# Side-chain substitutions in an antibody Fv designed against Cas2

The target was the CRISPR-associated endoribonuclease Cas2 from Neisseriaceae.

Target sequence: MRHLIAYDIADPHRLQKAHRYLAQQAVPLQNSVFLHIGSRAEARNCFDTLCKMLDAKQDDLRFYPLPNGSIIRTLGKTTLPDGIILGDTGI

Starting heavy (HC) and light (LC) variable domains, each numbered sequentially: VH: EVQLVQSGAEVKKPGSSVKVSCKASGYTFTDAYMHWVRQAPGQGLEWIGEIYPEGSVANYNQKFKDRATLTVDKSTSTAYMELSSLRSEDTAVYYCARGLEGEYIDAGFAIWGQGTLVTVSS VL: DIQMTQSPSSVSASVGDRVTITCKASQGIRNELAWYQQKPGKSPKLLIYAANTLASGVPSRFSDSGSGTDFTLTISSLQPEDFATYFCQQYYDDALTFGGGTKVEIK

Predicted structure:
Amino acid sequence: MRHLIAYDIADPHRLQKAHRYLAQQAVPLQNSVFLHIGSRAEARNCFDTLCKMLDAKQDDLRFYPLPNGSIIRTLGKTTLPDGIILGDTGI
Amino acid sequence: EVQLVQSGAEVKKPGSSVKVSCKASGYTFTDAYMHWVRQAPGQGLEWIGEIYPEGSVANYNQKFKDRATLTVDKSTSTAYMELSSLRSEDTAVYYCARGLEGEYIDAGFAIWGQGTLVTVSS
Amino acid sequence: DIQMTQSPSSVSASVGDRVTITCKASQGIRNELAWYQQKPGKSPKLLIYAANTLASGVPSRFSDSGSGTDFTLTISSLQPEDFATYFCQQYYDDALTFGGGTKVEIK
Repeated sequence: MRHLIAYDIADPHRLQKAHRYLAQQAVPLQNSVFLHIGSRAEARNCFDTLCKMLDAKQDDLRFYPLPNGSIIRTLGKTTLPDGIILGDTGI
Repeated sequence: EVQLVQSGAEVKKPGSSVKVSCKASGYTFTDAYMHWVRQAPGQGLEWIGEIYPEGSVANYNQKFKDRATLTVDKSTSTAYMELSSLRSEDTAVYYCARGLEGEYIDAGFAIWGQGTLVTVSS
Repeated sequence: DIQMTQSPSSVSASVGDRVTITCKASQGIRNELAWYQQKPGKSPKLLIYAANTLASGVPSRFSDSGSGTDFTLTISSLQPEDFATYFCQQYYDDALTFGGGTKVEIK
């Protein structure tokens, strides 16, 4: 299963903590946007762990399911991590 | 009030297809998975698959992967389950179901449609 | 897929009895288990999710114990409205699966 993770975190300390965790669990796509590839259980564990780090009143966290074979189109200079396949085979 | 209202009962011949509808109301249709579950007469529950309306992201039970197609119409807040190449063993009540409110990733099915009986007989 | 084995397949009981139903997963599912009640001709009703959390409006006589692979639904004092079939369900795996069901009948 693939999920797009997008967040807006108000506090710099909570932001740093969430980013460190996500860098271990997911692929960074752009600032505050990650791609999580895993089982339903892994995605739920990731979401629940982030919720424990965040403030529901000040922060925004979203998980969007992505279709298999999704295509990423880019404008500008973008650096993706090694091993990411772009185009018709998708992420 | 959250409601899932399904289409009426159908009688089908072997080898044909059926398409069951599930109209959602009382919540934001694009915010939750819709699940499909069936129950043969006197039998247990069997998960067919799920669809996330935004982007039409579908996952299927491998048993049904080649015969089931899940779709949505976001403009009418309606989910559809199509089952092809029907057999007598496909005679069942078919349910749509939604997960708990506030659960982005499902944690059980809190809201169920009333069920649609599909009878497959020659 | 994760197989969910319920036992017993049926139980005969009287009003006021304590009833226990077991559900075993073929592999660890953490606490990602739900219980449903179904009466004849009706849709299933969610009783319990996350292994031990009562759904809204469910009486406190319903409870679950266990985690990982072994789960037990308990009805502490059976009421007339509790005669039904009960199903467990795991939502840990990508393929969601149900137990075979347990019919609770009047003795």

Every structure and every effect on binding described here was computed, and none was measured.

## Design 1

The first design combined HC Y33F + Y104H + D106E with LC E32Y. Originally, HC Y33 rested on Cas2 P65, and HC Y104 covered Cas2 F47, F63 and P65. Cas2 R44 formed a hydrogen bond with the HC D106 backbone and a salt bridge with LC E32.

Relative to the start, the predicted effect was negative. No reliable binding geometry emerged. Losing the charge opposite Cas2 R44 was one plausible cause.

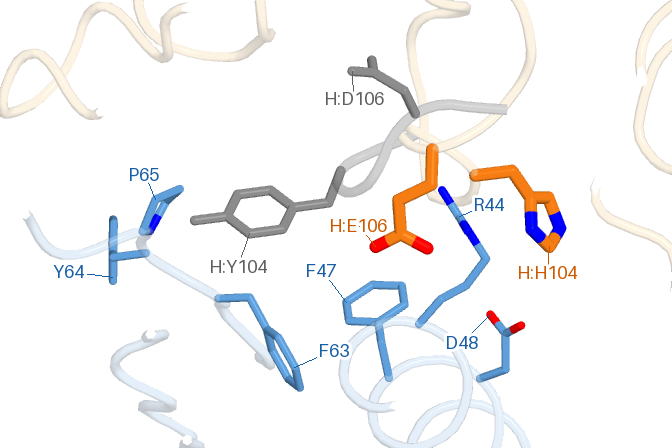
HC Y104H + D106E overlaid on the earlier pose near Cas2 R44, F47, F63 and P65, with old side chains gray, new ones orange and target residues blue. In every panel, a dashed line is a polar contact in that particular model; some don't hold up in repeat predictions, and the text doesn't count them.

## Design 2

HC Y33I + D106F + A107L was paired with LC E32D. HC Y33 had contacted Cas2 P65, while the other three residues surrounded Cas2 R44, HC A107 only grazing it.

The modelled interaction got weaker, and the start remained the running best. The Fv could not be placed with confidence. Larger hydrophobic groups may have been poor neighbours for the target's arginine.

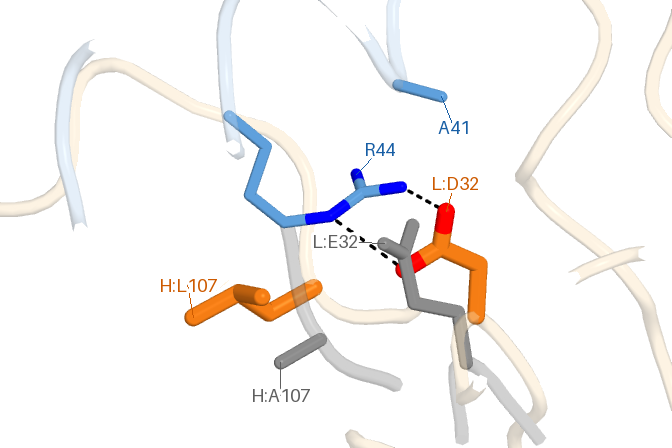
LC E32D and HC A107L near Cas2 A41 and R44.

## Design 3

This design carried HC N59D + I105E and LC R30G + L96W. HC I105 had packed against Cas2 A43 and R44, and LC L96 against Cas2 R40. HC N59 had brushed Cas2 M1, as LC R30 had Cas2 A41 and N45.

The combination was predicted to diminish binding. Its contacts were uncertain, but replacing isoleucine with a charged group against the target helix could have been costly.

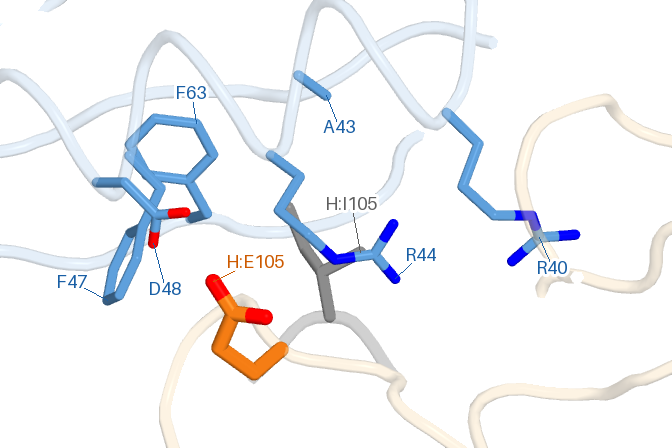
HC I105E overlaid on the earlier pose near Cas2 A43, R44 and F47.

## Design 4

HC Y52F accompanied LC E32W + D94M + L96Q. HC Y52 had touched Cas2 P65, LC E32 had paired with Cas2 R44, and LC L96 had lain against Cas2 R40. LC D94 had contacted Cas2 M1 and S39 and hydrogen-bonded with Cas2 R40.

The predicted effect was negative, and no dependable pose was found. Removing two acidic groups probably made the Fv a poorer match for this basic patch.

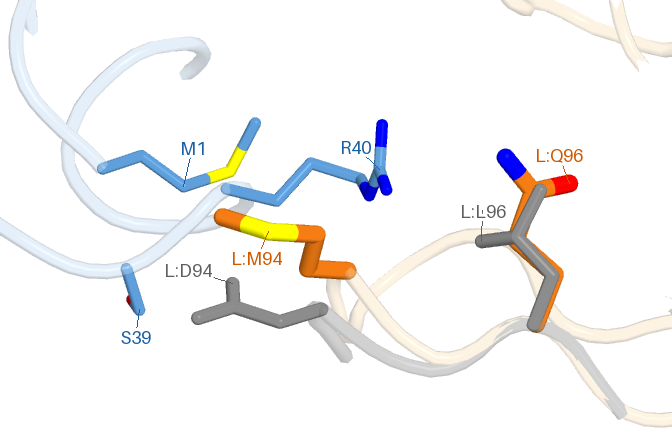
LC D94M + L96Q overlaid on the earlier pose beside Cas2 M1, S39 and R40.

## Design 5

Next came HC E103T + Y104P with LC A95T + L96W. HC Y104 had covered Cas2 F47, F63 and P65, and LC L96 had met Cas2 R40. The other two residues had no steady target contact.

The modelled interaction got stronger, making this the running best. HC P104 kept Cas2 F47 and F63 but gave up P65, while LC W96 packed against Cas2 R40. HC N59 settled onto Cas2 M1, and LC Y92 lost its backbone hydrogen bond with Cas2 A41. Proline may have stiffened CDR-H3, and tryptophan may have offered arginine a broader surface, although neither was tested alone.

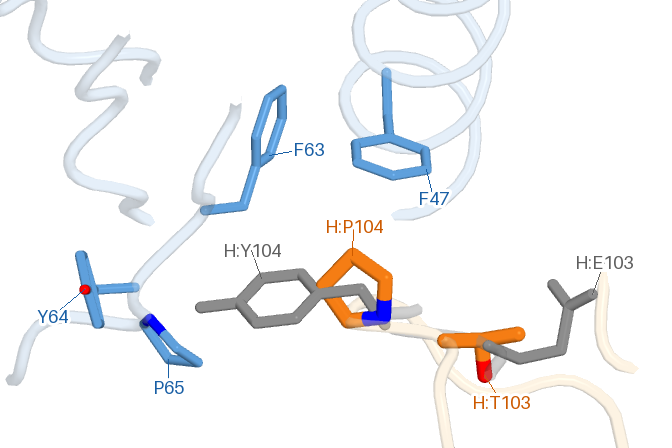
HC E103T + Y104P near Cas2 F47, F63 and P65.

## Design 6

The running best received HC E50R + N59S + P104Q and LC D93I. Cas2 R40 had formed a salt bridge with HC E50 and a hydrogen bond with the LC D93 backbone. HC N59 had touched Cas2 M1, and HC P104 had touched Cas2 F47 and F63.

These substitutions were predicted to diminish binding sharply, and the pose became uncertain. Charge reversal at HC 50 probably turned attraction to Cas2 R40 into repulsion.

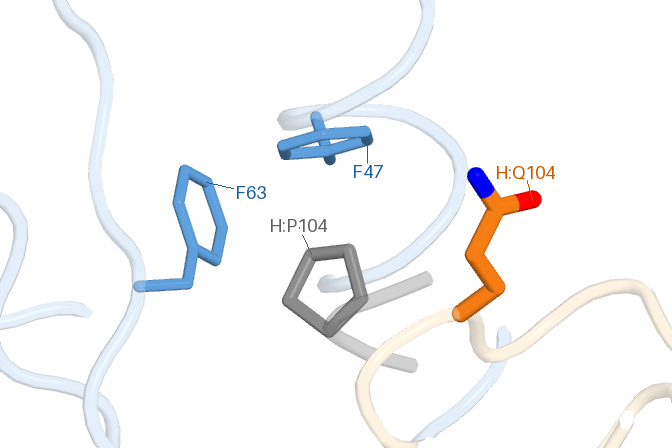
HC P104Q overlaid on the earlier pose beside Cas2 F47 and F63.

## Design 7

LC E32D alone shortened the side chain that had packed against Cas2 R44 and formed a salt bridge with it.

The predicted effect was about neutral, so the substitution was not kept. Aspartate preserved both contacts, suggesting that either acid could reach the arginine.

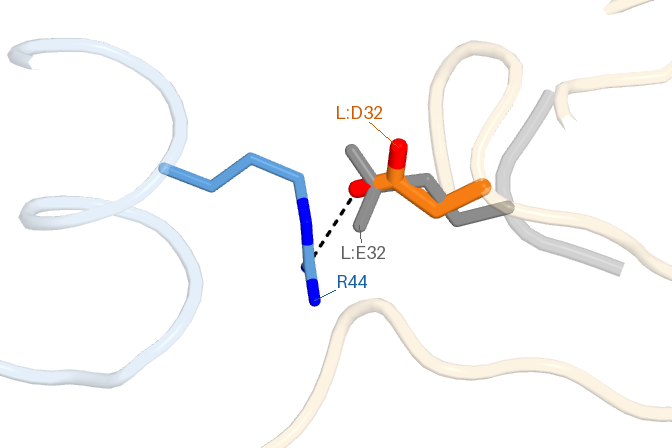
LC E32D beside Cas2 R44.

## Design 8

HC Y33W + I105S was combined with LC R30E + Y91E. HC Y33 had rested on Cas2 P65, and HC I105 on Cas2 A43 and R44. LC R30 had grazed Cas2 N45, while LC Y91 had held Cas2 R44 through packing and a backbone hydrogen bond.

The modelled interaction got much weaker, with no trustworthy pose. Losing isoleucine and tyrosine may have stripped packing from Cas2 R44 that extra negative charge could not replace.

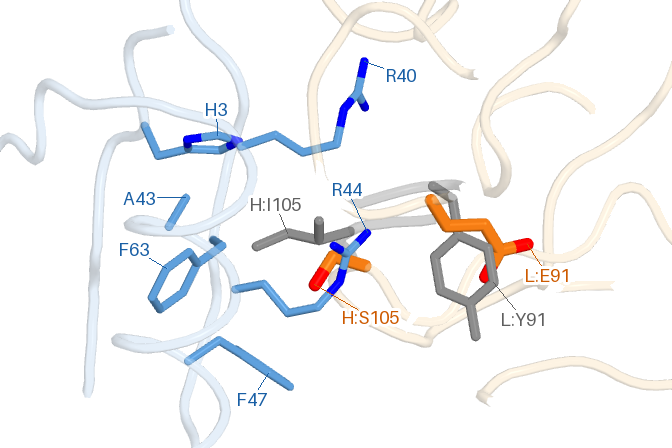
HC I105S and LC Y91E overlaid on the earlier pose near Cas2 R40, A43 and R44.

## Design 9

The substitutions were HC V57I + P104W and LC E32Y + D94Q. HC V57 had lain along Cas2 P65, L66 and P67, and HC P104 against Cas2 F47 and F63. LC E32 had engaged Cas2 R44, and LC D94 had met Cas2 M1, S39 and R40.

A strongly negative predicted effect followed. New contacts could not be assigned. As in design 4, both acids were gone, and tryptophan may also have crowded the target's phenylalanines.

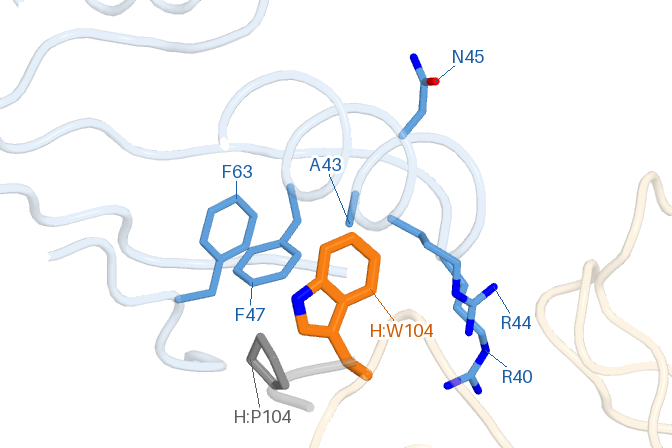
HC P104W overlaid on the earlier pose near Cas2 R44, F47 and F63.

## Design 10

HC Y33G + E50M + N59I + P104Q altered only the heavy chain. In order, the old residues had contacted Cas2 P65, R40, M1 and the F47/F63 pair.

This set was predicted to diminish binding greatly, and the Fv had no well-defined placement. Likely contributors were the lost salt bridge to Cas2 R40 and the missing ring against Cas2 P65.

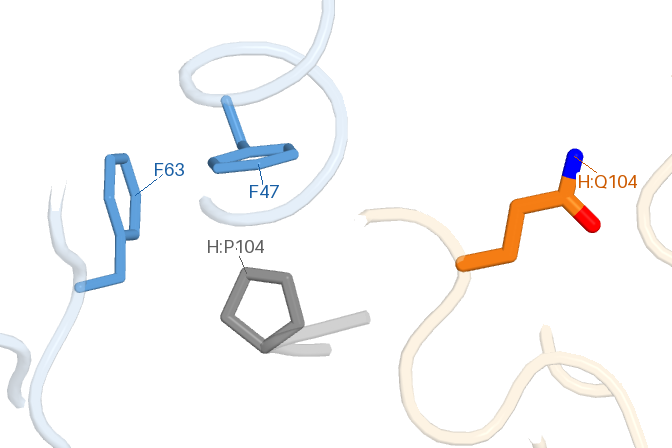
HC P104Q superimposed on the earlier pose next to Cas2 F47 and F63.

## Design 11

LC R30K exchanged one basic residue for another at a position that had only brushed Cas2 N45.

The modelled interaction was essentially unchanged, and arginine stayed. Lysine made the same marginal contact, which probably explained the tolerance.

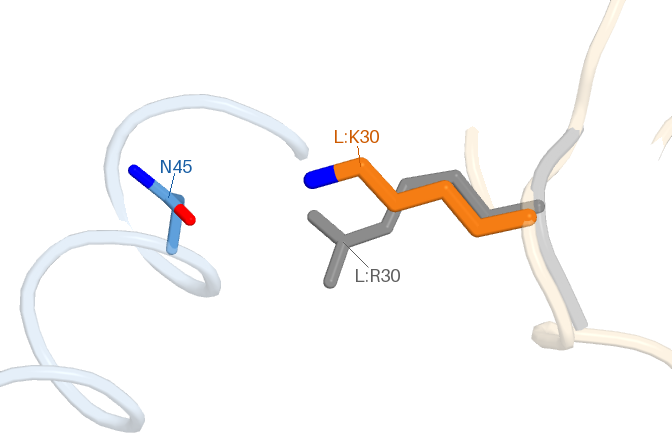
LC R30K beside Cas2 N45.

## Design 12

HC F109L changed a CDR-H3 residue that had made no consistent contact with Cas2.

This single substitution was predicted to boost binding greatly and gave the new running best. HC L109 also lacked steady target contact, but HC I105 gained packing against histidine H3 of Cas2. The benefit was therefore probably indirect, with the smaller side chain perhaps letting the loop settle differently.

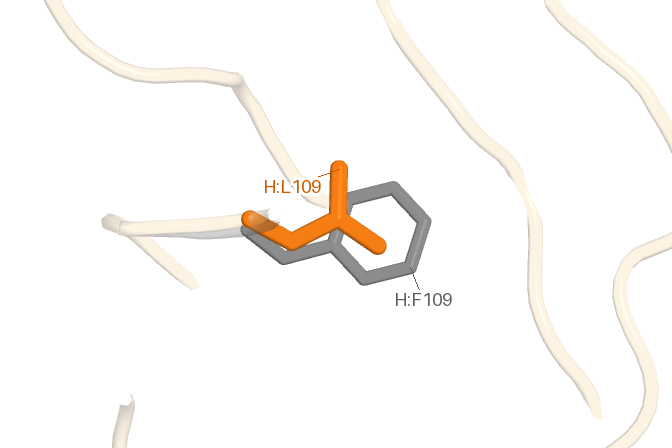
HC F109L, with no Cas2 residue close enough to be drawn.

## Design 13

HC D31G was joined by LC R30K + A51G + W96L. LC W96 had packed against Cas2 R40, and LC R30 had skimmed Cas2 A41 and N45. The other two had no persistent target contact.

The predicted effect was strongly negative. LC L96 still touched Cas2 R40, whereas LC K30 and both glycines made no steady contact. These small differences did not explain the large drop, though a reduced surface at LC 96 or added flexibility from glycine might have contributed.

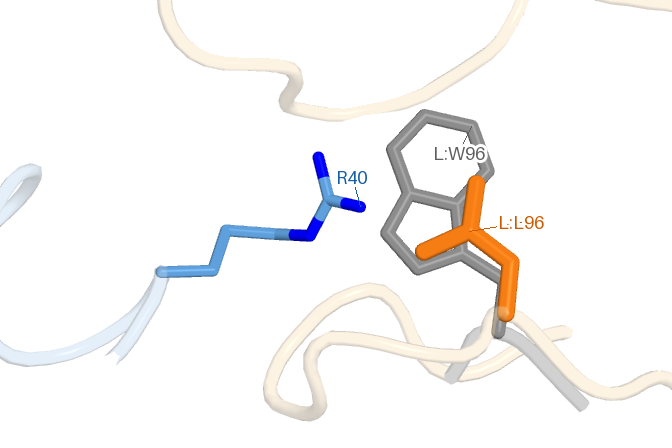
LC W96L beside Cas2 R40.

## Design 14

This design introduced HC A32Y + L100V and LC N31K + E32D. Only LC E32 had steadily engaged the target, through packing and a salt bridge with Cas2 R44.

The modelled interaction got stronger, and all four substitutions entered the running best. LC D32 retained both contacts, the other three still had none, and LC Y92 regained its backbone hydrogen bond with Cas2 A41. Because LC E32D had been neutral in an earlier background, the gain plausibly involved loop adjustments caused by its companions.

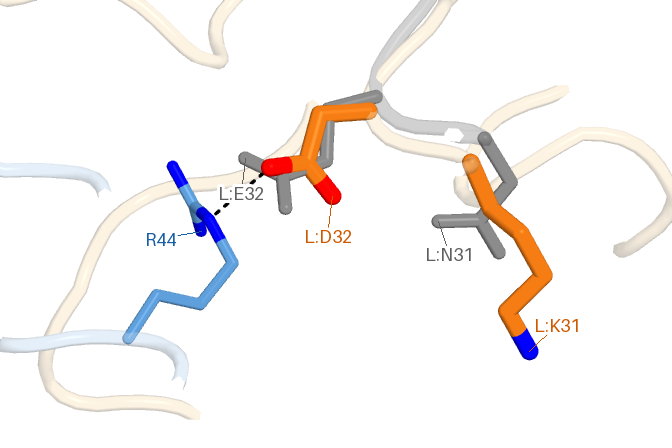
LC N31K + E32D near Cas2 R44.

## Design 15

HC N59F + A107H was tried with LC R30Q + D93S. HC N59 had packed against Cas2 M1, and HC A107 had grazed Cas2 R44. LC R30 by then rested on Cas2 N45, and the LC D93 backbone hydrogen-bonded to Cas2 R40.

Together they were predicted to diminish binding severely. HC F59 and LC S93 kept the old contacts, HC H107 packed against Cas2 R44, and HC I105 reached Cas2 F63. However, LC Q30 left Cas2 N45, LC D94 left Cas2 S39, and HC I105 lost a backbone hydrogen bond to Cas2 R44. The added bulk may have disturbed the surrounding fit.

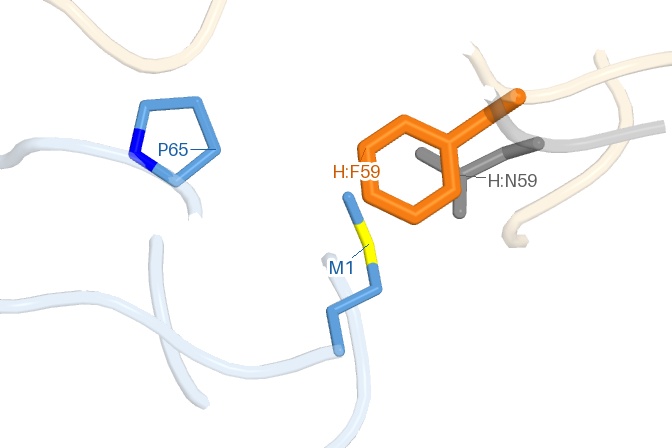
HC N59F near Cas2 M1 and P65.

## Design 16

HC P104Y restored the original tyrosine alongside LC Y91W + Y92V + D94E. HC P104 had contacted Cas2 F47 and F63. The three LC residues had hydrogen-bonded with Cas2 R44, A41 and R40, respectively.

The modelled interaction became far weaker, and no convincing pose remained. Since the starting design had accommodated HC Y104, disruption of CDR-L3 along the target helix seemed the likelier reason for losing the pose.

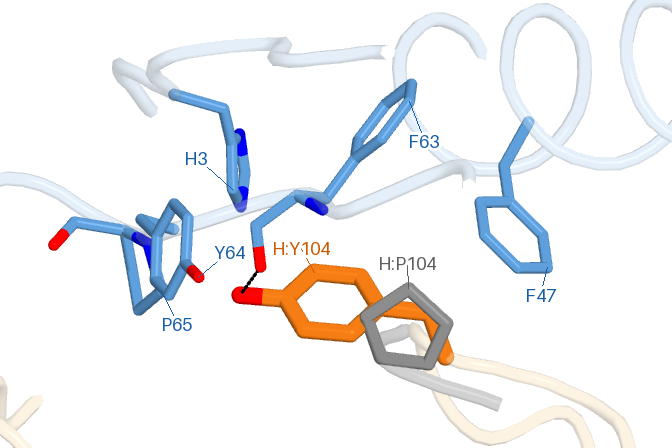
HC P104Y near Cas2 F47, F63 and P65.

## Design 17

HC Y33T + D106L came with LC Y92I + D93K. HC Y33 had leaned on Cas2 P65, and the other three had made backbone hydrogen bonds to Cas2 R44, A41 and R40, respectively.

The predicted effect was large and negative, leaving the geometry unresolved. New side chains may have shifted those backbones, and losing two acids while adding lysine probably suited the target's arginines poorly.

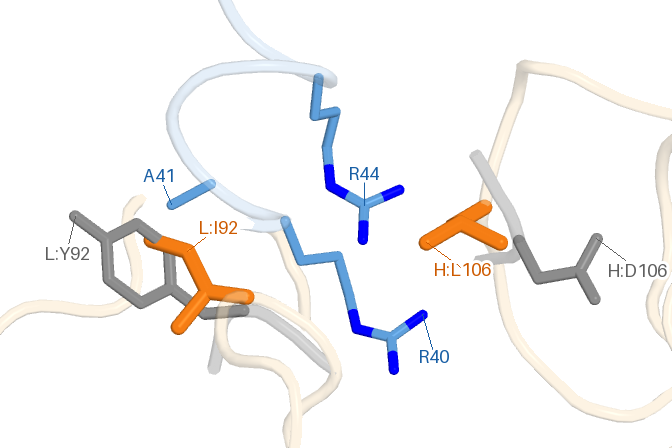
HC D106L and LC Y92I overlaid on the earlier pose near Cas2 R40, A41 and R44.

## Design 18

HC N59F was tested alone, replacing the asparagine that had packed against Cas2 M1.

It was predicted to diminish binding greatly. Phenylalanine still touched Cas2 M1, but the backbone hydrogen bond between LC Y92 and Cas2 A41 disappeared. The ring probably fitted this site less well than asparagine. It might also have accounted for much of the loss in design 15, although that hydrogen bond survived there.

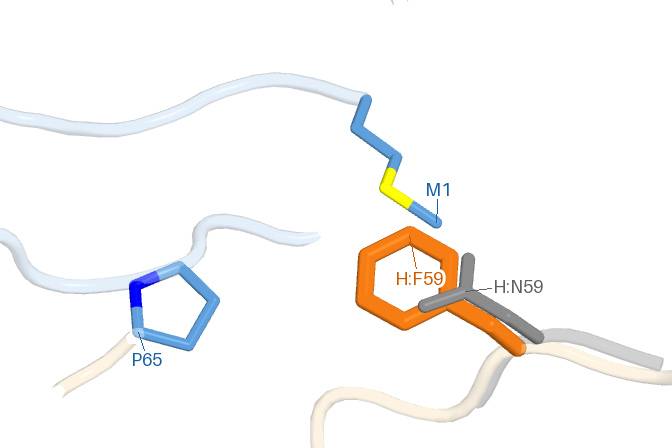
HC N59F beside Cas2 M1 and P65.

## The resulting Fv and what the predictions favored

Design 14 was the overall best, with much stronger predicted binding than the start and a moderately confident modelled interface. It carried HC A32Y + L100V + E103T + Y104P + F109L and LC N31K + E32D + A95T + L96W.

Final sequence: VH: EVQLVQSGAEVKKPGSSVKVSCKASGYTFTDYYMHWVRQAPGQGLEWIGEIYPEGSVANYNQKFKDRATLTVDKSTSTAYMELSSLRSEDTAVYYCARGVEGTPIDAGLAIWGQGTLVTVSS VL: DIQMTQSPSSVSASVGDRVTITCKASQGIRKDLAWYQQKPGKSPKLLIYAANTLASGVPSRFSDSGSGTDFTLTISSLQPEDFATYFCQQYYDDTWTFGGGTKVEIK

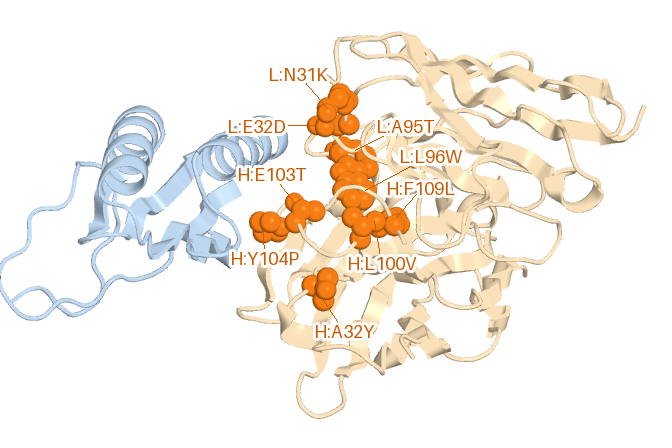
The whole final complex, with Cas2 pale blue, the Fv pale orange and side chains that differ from the start as orange spheres.

The predictions favored a binder that met Cas2 R40 and R44 with both negative charge and packing. HC E50 and either acid at LC 32 supplied salt bridges, while HC I105, LC Y91 and LC W96 supplied nonpolar surface. The backbones of HC I105, HC D106 and LC Y91 through D94 added hydrogen bonds along the same helix.

On the neighbouring hydrophobic patch, the favored design placed compact HC P104 against Cas2 F47 and F63, with HC Y33, Y52 and V57 around Cas2 P65. Asparagine was preferred to phenylalanine at HC 59, as was leucine at HC 109, away from the contact surface.

Beyond a phenyl ring at HC 59, the predictions disfavored combinations that removed acids facing the arginines, made HC 105 polar or replaced the CDR-L3 tyrosines. Those warnings were less specific, because each rested on several substitutions made together.